The target is a HIT domain-containing protein from the Terrabacteria group.

Target sequence: MSHAPPAYTCPFCLLAAGKFGPPLLNWASEVIYRDAQVVAFMAAGQFSTRPGYPGHVLIIPARHFENIYVLPDETTARIQALARRVSLAFKHLGCEGTSTRQHNEPAGNQDVWHDHLHVFPRWANDNLYRQQRTQPANEVREHQAAQLKPYLDAVLRELPLLQLRN

Starting binder: SERRALIRRLAEEYVRRARDDGDSSYSFVYNVYNYAQRLPKEDALLFIAVLKAQVPDNDSISEFLDRLRDDVLQR

The predicted pose of the binder on its target:
């Protein structure tokens, strides 16, 4: 089983702690949801094939779990529950479907050693597997977060997450 | 100096490998971050400057390099 290198500086631990600096690519303005167990934010790498692309979300545990093999069941359930609400928020921005995806170990295309679930919008014939990834600047990702967050907040008011213990 | 020339060649090699080998952005970012942490201040600044000259402006990689340079300047 592959693991993070020794003395790994985890960028997503920095994000969960509110420490927005290298090697983390994200900025605080890109975070759309945070609680004691999970954080959702705009991914730095995206597919930008249509005007007004609404963005690509990552959901992470706030604590460091390297990937799916060690993710506790309670945290897994909350990540998936939040993914439901993010997916519904994307539907409000006009996508024709949504996908979720997770990568575990290098053979599974894991490149950050902190568990993360991808949630992103889809359109018929969008040719996802033929598209090059883009690395949009913070200004673009900040705009995407600002567009999505009001819909996510509305979805969360209608479909609240379970209350966290303590 | 010979040391500065080696740092330039290494920076150029990092960029070439990322383009040719299809390295993910976080693989490139993490490798660059780790190497810069091990360099003396002046060498780290040169390394970052050479990388910056070779990446597209106004994307997340360029932004990362600016933030890394600022961290190195605080040493």
């Amino acid at each position: 089983m592959s693991h993070a290198p020794p003395a790994y500086t985890c960028p997503f631990c920095l994000l969960a702690a509110g420490k927005f600096g290298p090697p983390l690519l994200n900025w605080a303005s890109e975070v759309i949801y945070r609680d004691a167990q999970v954080v959702a934010f705009m991914a730095a790498g995206q597919f930008s094939t249509r005007p007004g692309y609404p963005g690509h979300v990552l959901i992470i545990p706030a604590r460091h779990f390297e990937n799916i093999y060690v993710l506790p069941d309670e945290t897994t359930a909350r990540i998936q529950a939040l993914a439901r609400r993010v997916s519904l928020a994307f539907k409000h921005l006009g996508c024709e479907g949504t996908s979720t995806r997770q990568h575990n170990e290098p053979a599974g295309n894991q490149d950050v050693w902190h568990d993360h679930l991808h949630v992103f919008p889809r359109w018929a014939n969008d040719n996802l597997y033929r598209q090059q990834r883009t690395q949009p600047a913070n200004e673009v990702r900040e705009h995407q977060a600002a567009q999505l967050k009001p819909y996510l907040d509305a979805v969360l008011r209608e479909l609240p997450l379970l209350q966290l213990r303590n | 100096s010979e040391r500065r020339a080696l740092i330039r060649r290494l920076a150029e090699e990092y960029v070439r490998r990322a383009r040719d080998d299809g390295d993910s952005s976080y693989s490139f970012v993490y490798n660059v971050y780790n190497y810069a942490q091990r360099l003396p201040k002046e060498d780290a600044l040169l390394f970052i400057a050479v990388l910056k000259a070779q990446v597209p402006d106004n994307d997340s990689i360029s932004e990362f390099l600016d933030r890394l340079r600022d961290d190195v300047l605080q040493r």

All structures and binding effects described here are computed predictions, not measurements.

## Mutant 1

What do Tyr33Phe in the binder's helix 2 and Glu63Gln in its helix 4 change?

Result: The mutant ranks about level with the start, which remains the running best. Phe33 keeps tyrosine's contacts with target Thr9, Pro22 and Pro23, suggesting the hydroxyl is dispensable. Gln63 trades a hydrogen bond to target Trp27 for one to Glu139.

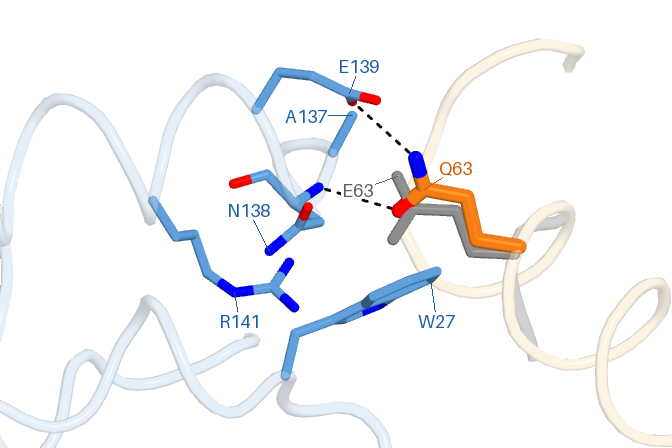
Glu63Gln near target Trp27, Asn138 and Glu139, with the old side chain gray, the new orange and the target blue. Throughout, dashed lines are the polar contacts of just the one model drawn; a bond that most other predictions lack is treated as absent in the text.

## Mutant 2

How do Ser25Asn, Asp59His and Phe64Ile fare together?

Result: They are predicted to destabilize the complex greatly. The binder shifts, and positions 25 and 59 largely lose touch with target Gln135. Ile64 meets Gln135 instead, leaving target Pro22 and Leu25, whose nonpolar surfaces probably suit the broader phenylalanine ring.

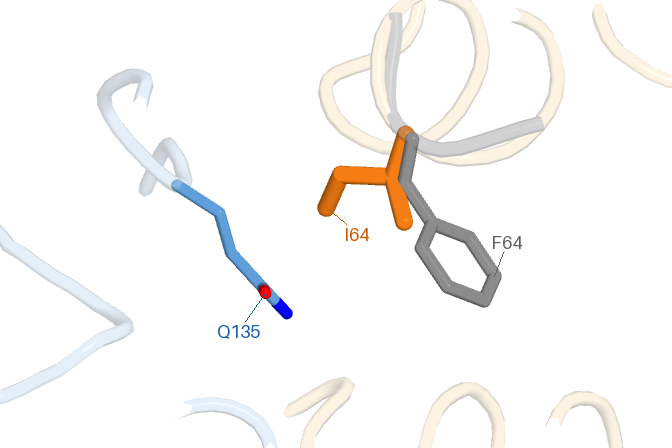
Phe64Ile near target Gln135, with the old binder overlaid on the new pose.

## Mutant 3

What about Tyr30His in helix 2 with Asp59Trp in a loop?

Result: This pair ranks worse. His30 still lies against target Pro5 and Tyr8, but bulky Trp59 only grazes target Gln135, and the neighboring Ser60 loses its backbone hydrogen bond to that residue. The disturbed loop may be the larger problem.

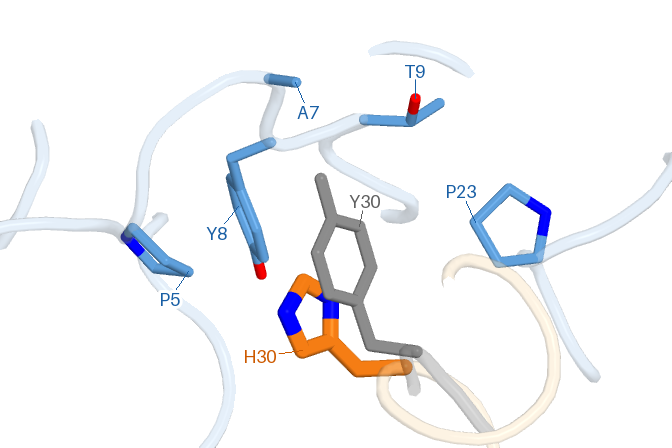
Tyr30His near target Pro5, Tyr8 and Thr9.

## Mutant 4

Suppose Glu63Gln is paired with Ser27Ile in helix 2?

Result: The edits are expected to help, and both enter the running best. Ile27 rests against target Asp111, which serine hardly reached. Neutral Gln63 again exchanges target Trp27 for a hydrogen bond to Glu139, a partner glutamate could repel. Since Glu63Gln brought no net gain in mutant 1, Ile27 is the likelier contributor, though it is never tested alone.

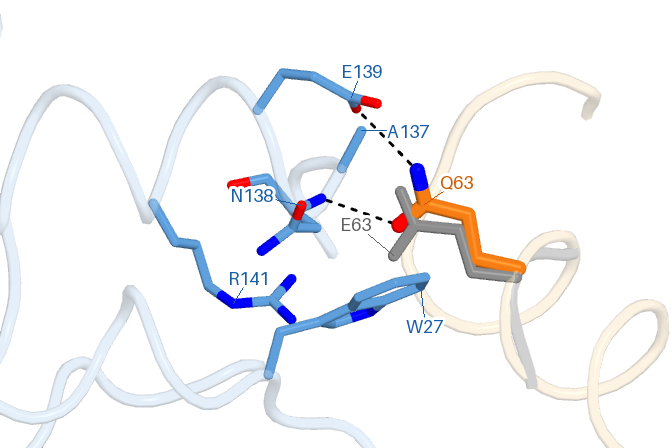
Glu63Gln near target Ala137, Asn138 and Glu139.

## Mutant 5

Where do Tyr26His in helix 2 and Ser60Val in helix 4 lead?

Result: The mutant ranks worse than the running best. His26 keeps target Phe12, Leu25 and Val112 and adds Asp111. Val60 gains nonpolar contact with target Leu25 but loses the backbone hydrogen bond to Gln135, while the binder's Asp59 and Gln63 also shed contacts. That loosening may explain the decline.

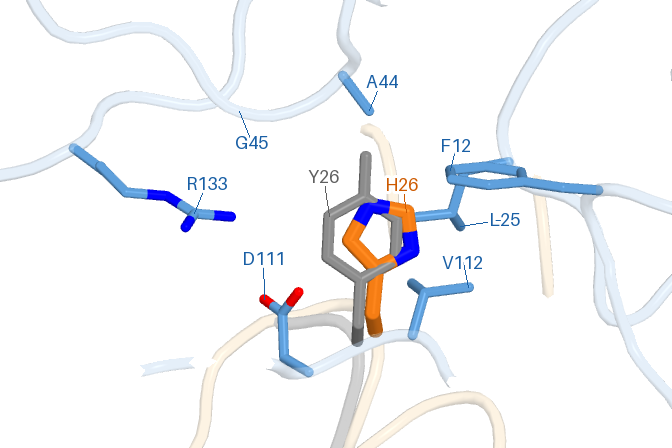
Tyr26His near target Phe12, Leu25, Asp111 and Val112.

## Mutant 6

What follows from Tyr26Leu, Tyr30Pro and Asp71Asn?

Result: They are expected to hurt badly. The binder cannot be placed reliably, so its new contacts are unknown. Proline lacks the backbone hydrogen a helix needs, so Pro30 may distort helix 2 besides removing a ring from target Pro5 and Tyr8.

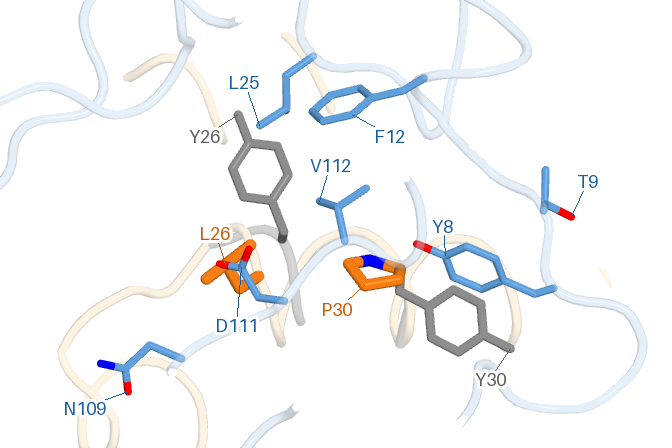
Tyr26Leu and Tyr30Pro overlaid on the earlier pose, near target Tyr8, Phe12 and Leu25.

## Mutant 7

How does Tyr26Gln do alongside Asp71Glu in helix 4?

Result: The ranking barely moves, and the running best stays. Gln26 gives up target Phe12 and Leu25, keeps Val112 and reaches Asp111, while Glu71 only brushes target Pro22. An aromatic ring at 26 appears optional.

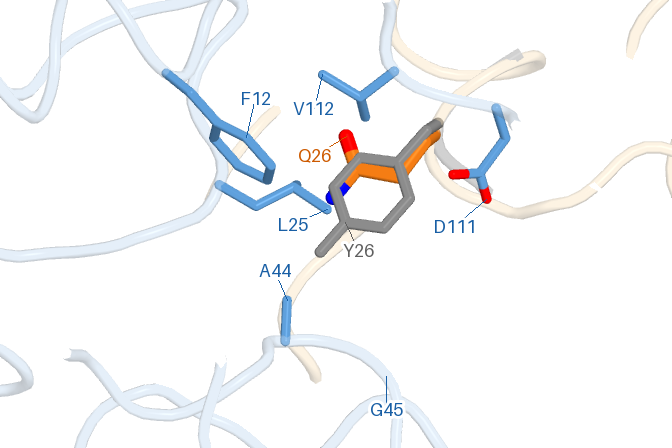
Tyr26Gln near target Phe12, Asp111 and Val112.

## Mutant 8

What happens with Tyr26His, Tyr33Phe and Asp71Ala?

Result: The combination is predicted to destabilize the complex. His26 and Phe33 preserve the tyrosines' contacts, but short Ala71 no longer reaches target Pro22, and the binder's Asp59 slips off target Gln135. Either loss could matter, although mutant 7 tolerates a fainter contact at 71.

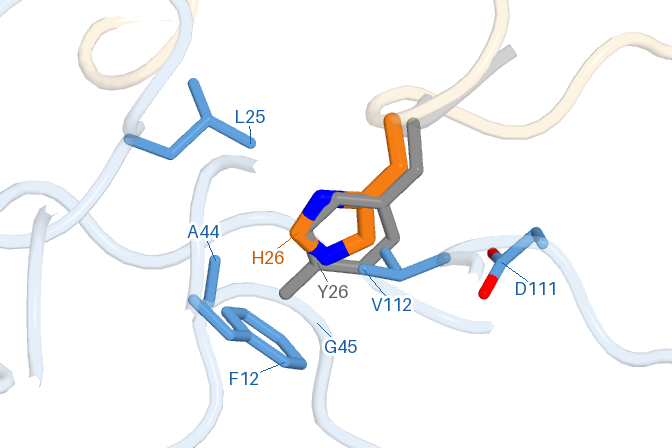
Tyr26His near target Phe12, Leu25 and Val112.

## Mutant 9

How does the binder respond to Val29Leu, Tyr33Gln and Ile61Asp?

Result: It ranks far worse, with no trustworthy placement. Gln33 removes the ring that covered target Pro22 and Pro23, and Leu29 adds bulk where valine met Pro23 and Leu25. Ile61 scarcely touched the target, so a charge there might instead upset the binder's own fold.

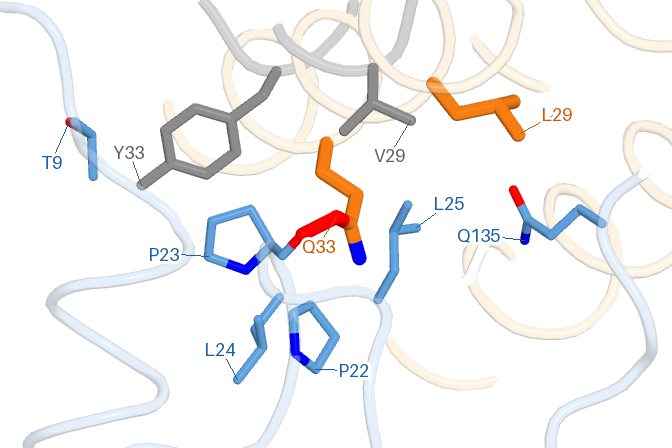
Tyr33Gln and Val29Leu near target Pro22, Pro23 and Leu25.

## Mutant 10

What do Gln63Ala and Leu68Lys do in helix 4?

Result: A large destabilization is predicted, and the binding arrangement becomes uncertain. Alanine cannot make glutamine's side-chain hydrogen bonds around target Asn138 and Glu139, and lysine brings a charge where leucine met nonpolar target Pro22. Either could be responsible.

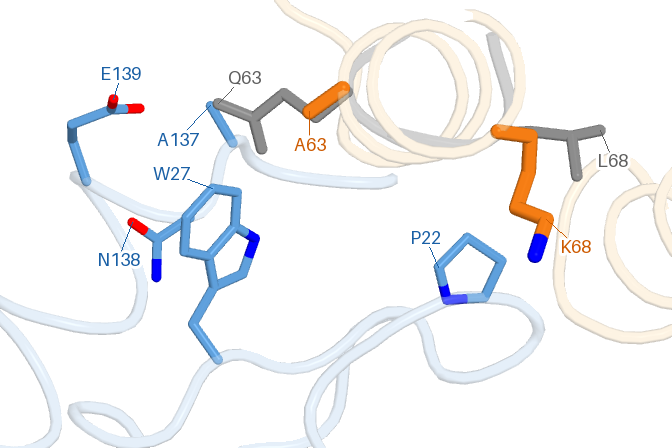
Gln63Ala and Leu68Lys overlaid on the earlier pose, near target Pro22, Asn138 and Glu139.

## Mutant 11

And if helix 2 receives Tyr26Arg and Tyr30Ser?

Result: The mutant ranks much worse. Arg26 reaches target Asp111 but leaves Phe12, while little Ser30 loses target Pro5 and hardly meets Tyr8. Because mutant 7 tolerates losing Phe12, the missing surface at 30 is the stronger suspect.

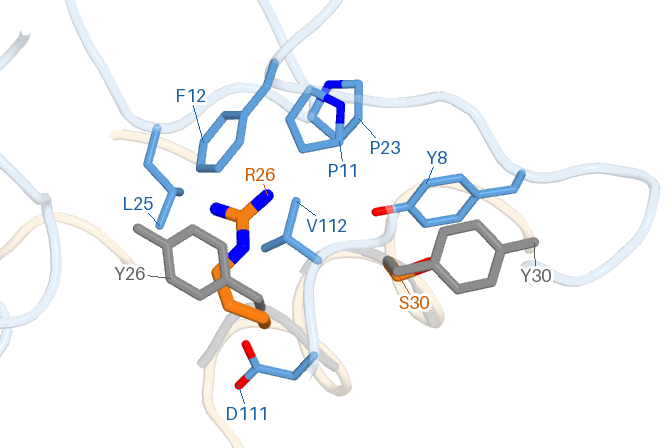
Tyr26Arg and Tyr30Ser near target Tyr8, Phe12 and Asp111.

## Mutant 12

What comes of Val29Met with Asp59Gln?

Result: These edits are expected to hurt. Met29 keeps target Leu25 but loses Pro23. Gln59 moves from target Gln135 to Ala137, and the binder's Ser60 loses its backbone hydrogen bond. The longer side chains may be nudging the interface out of register.

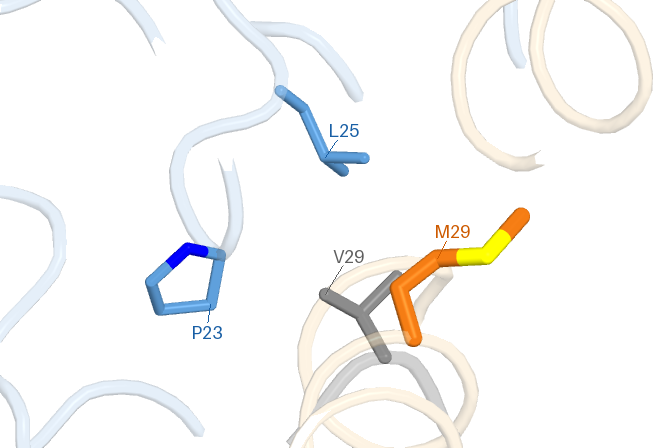
Val29Met near target Pro23 and Leu25.

## Mutant 13

How do the loop edit Asp23Glu, Tyr26His and Val29Ala compare with the running best?

Result: They are predicted to stabilize the complex, and all three are carried forward. Position 23 has no lasting target contact before or after, and His26 again adds target Asp111. Ala29 keeps target Leu25 but releases Pro23, which the binder's Phe64 now touches. The binder's Ser60 gains another hydrogen bond to target Gln135, and its Arg67 meets target Phe20.

A smaller residue at 29 may let the helices settle closer. No edit is isolated, however, and His26 also appears in two mutants that rank worse.

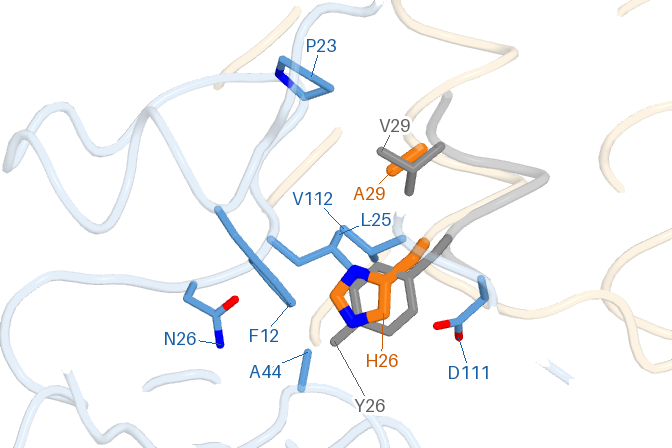
Tyr26His and Val29Ala near target Phe12, Pro23, Leu25 and Asp111.

## Mutant 14

What is the effect of Tyr33Ile, Asp59Thr and Gln63Lys?

Result: This mutant ranks far below the new running best and has no dependable binding position. Ile33 lacks the flat ring that lay on target Pro22 and Pro23, but the other edits also alter residues that touched the target, at Gln135 and Glu139, so the cause is unresolved.

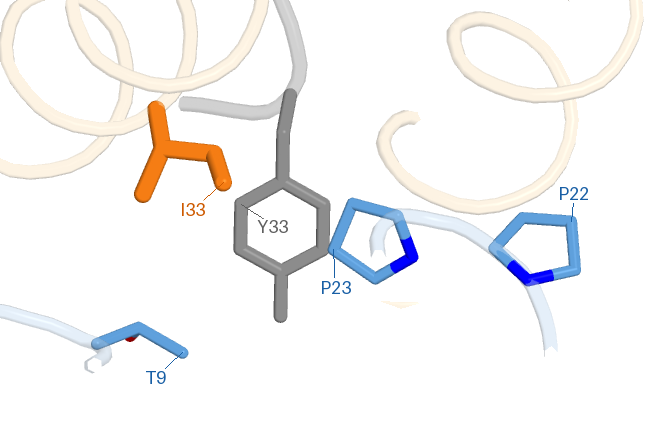
Tyr33Ile near target Thr9, Pro22 and Pro23.

## Mutant 15

How do Tyr30Asn, Tyr33Phe and Ser60Val play out?

Result: No clear change is predicted, and the running best is retained. Asn30 loses target Pro5 but keeps Tyr8, reaches Pro23 and hydrogen-bonds to the Thr9 backbone, perhaps compensating for the ring. Phe33 keeps its contacts. Val60 swaps hydrogen bonds to target Gln135 for contact with Leu25, so those bonds seem replaceable here.

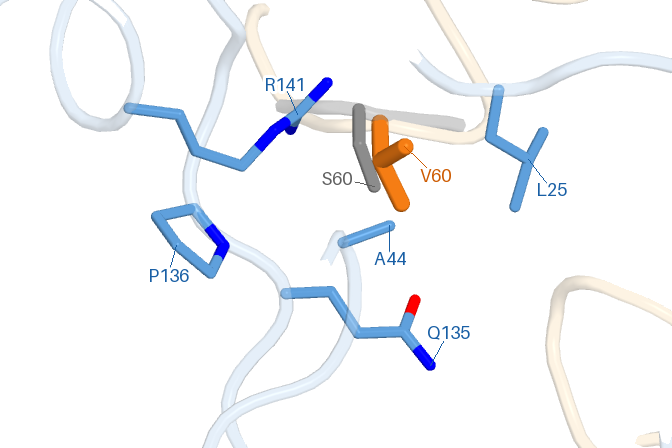
Ser60Val near target Leu25 and Gln135.

## Mutant 16

What about Phe64Val and Leu68Met in helix 4?

Result: They are expected to hurt considerably. Met68 still meets target Pro22, but Val64 loses Pro23. The binder's Ala29 also leaves target Leu25, and its Ser60 loses both hydrogen bonds to target Gln135. Valine is probably too small to support this arrangement.

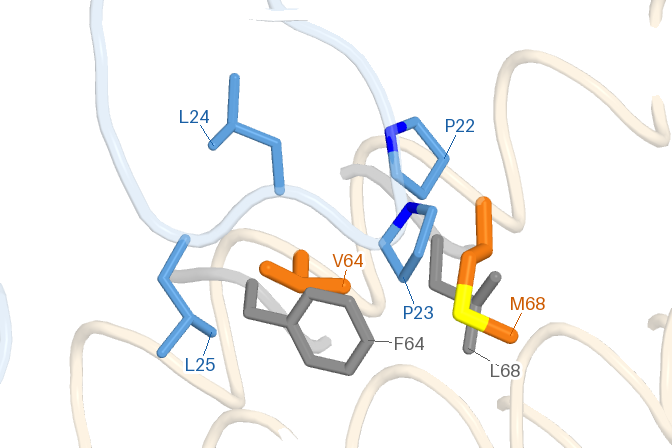
Phe64Val and Leu68Met near target Pro22, Pro23 and Leu25.

## Mutant 17

Where do Ser25Gly, Asp59Asn and Phe64Arg leave the design?

Result: It ranks far worse, and the binder's location is uncertain. Arginine replaces the ring on target Pro22, Pro23 and Leu25 with a charge that is presumably costly to bury. Glycine also removes the hydroxyl that bonded to target Gln135.

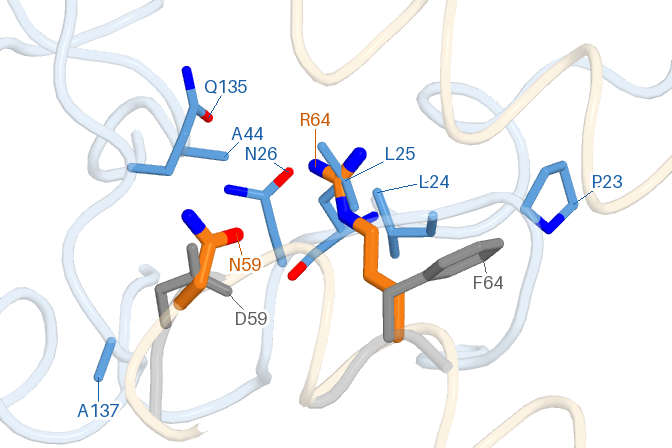
Phe64Arg and Asp59Asn overlaid on the earlier pose, near target Pro23, Leu25 and Gln135.

## What the target wants

Mutant 13 is the overall best. It carries Asp23Glu, Tyr26His, Ser27Ile, Val29Ala and Glu63Gln, ranks better than the start and has a confidently predicted interface.

Final binder: SERRALIRRLAEEYVRRARDDGESSHIFAYNVYNYAQRLPKEDALLFIAVLKAQVPDNDSISQFLDRLRDDVLQR

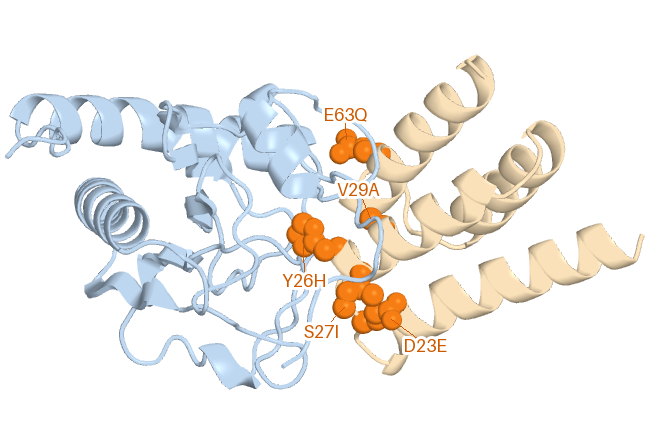
The final complex, with the target pale blue, the binder pale orange and side chains that differ from the start as orange spheres.

The predictions favor nonpolar cover for the target's Pro22, Pro23 and Leu25: tyrosine or phenylalanine at binder position 33, phenylalanine at 64, leucine at 68 and a small residue at 29. Position 30 accepts tyrosine or a hydrogen-bonding asparagine beside target Tyr8 and Thr9. Position 26 accommodates tyrosine, histidine or glutamine, with Ile27 next to it against target Asp111.

Around this patch, the predictions favor polar partners: the binder's Ser25, Asp59 and Ser60 at target Gln135, although valine can serve at 60, and its Gln63 at target Asn138 and Glu139. The binder's Arg67, never edited, hydrogen-bonds to the backbone of target Phe20 and Asn26.

The predictions argue against losing the ring at 33 or 64, charge at 64 or 68, more bulk at 29, proline or serine at 30, and replacing Ser25 or Asp59. Because every mutant combines edits, each of these preferences remains an inference.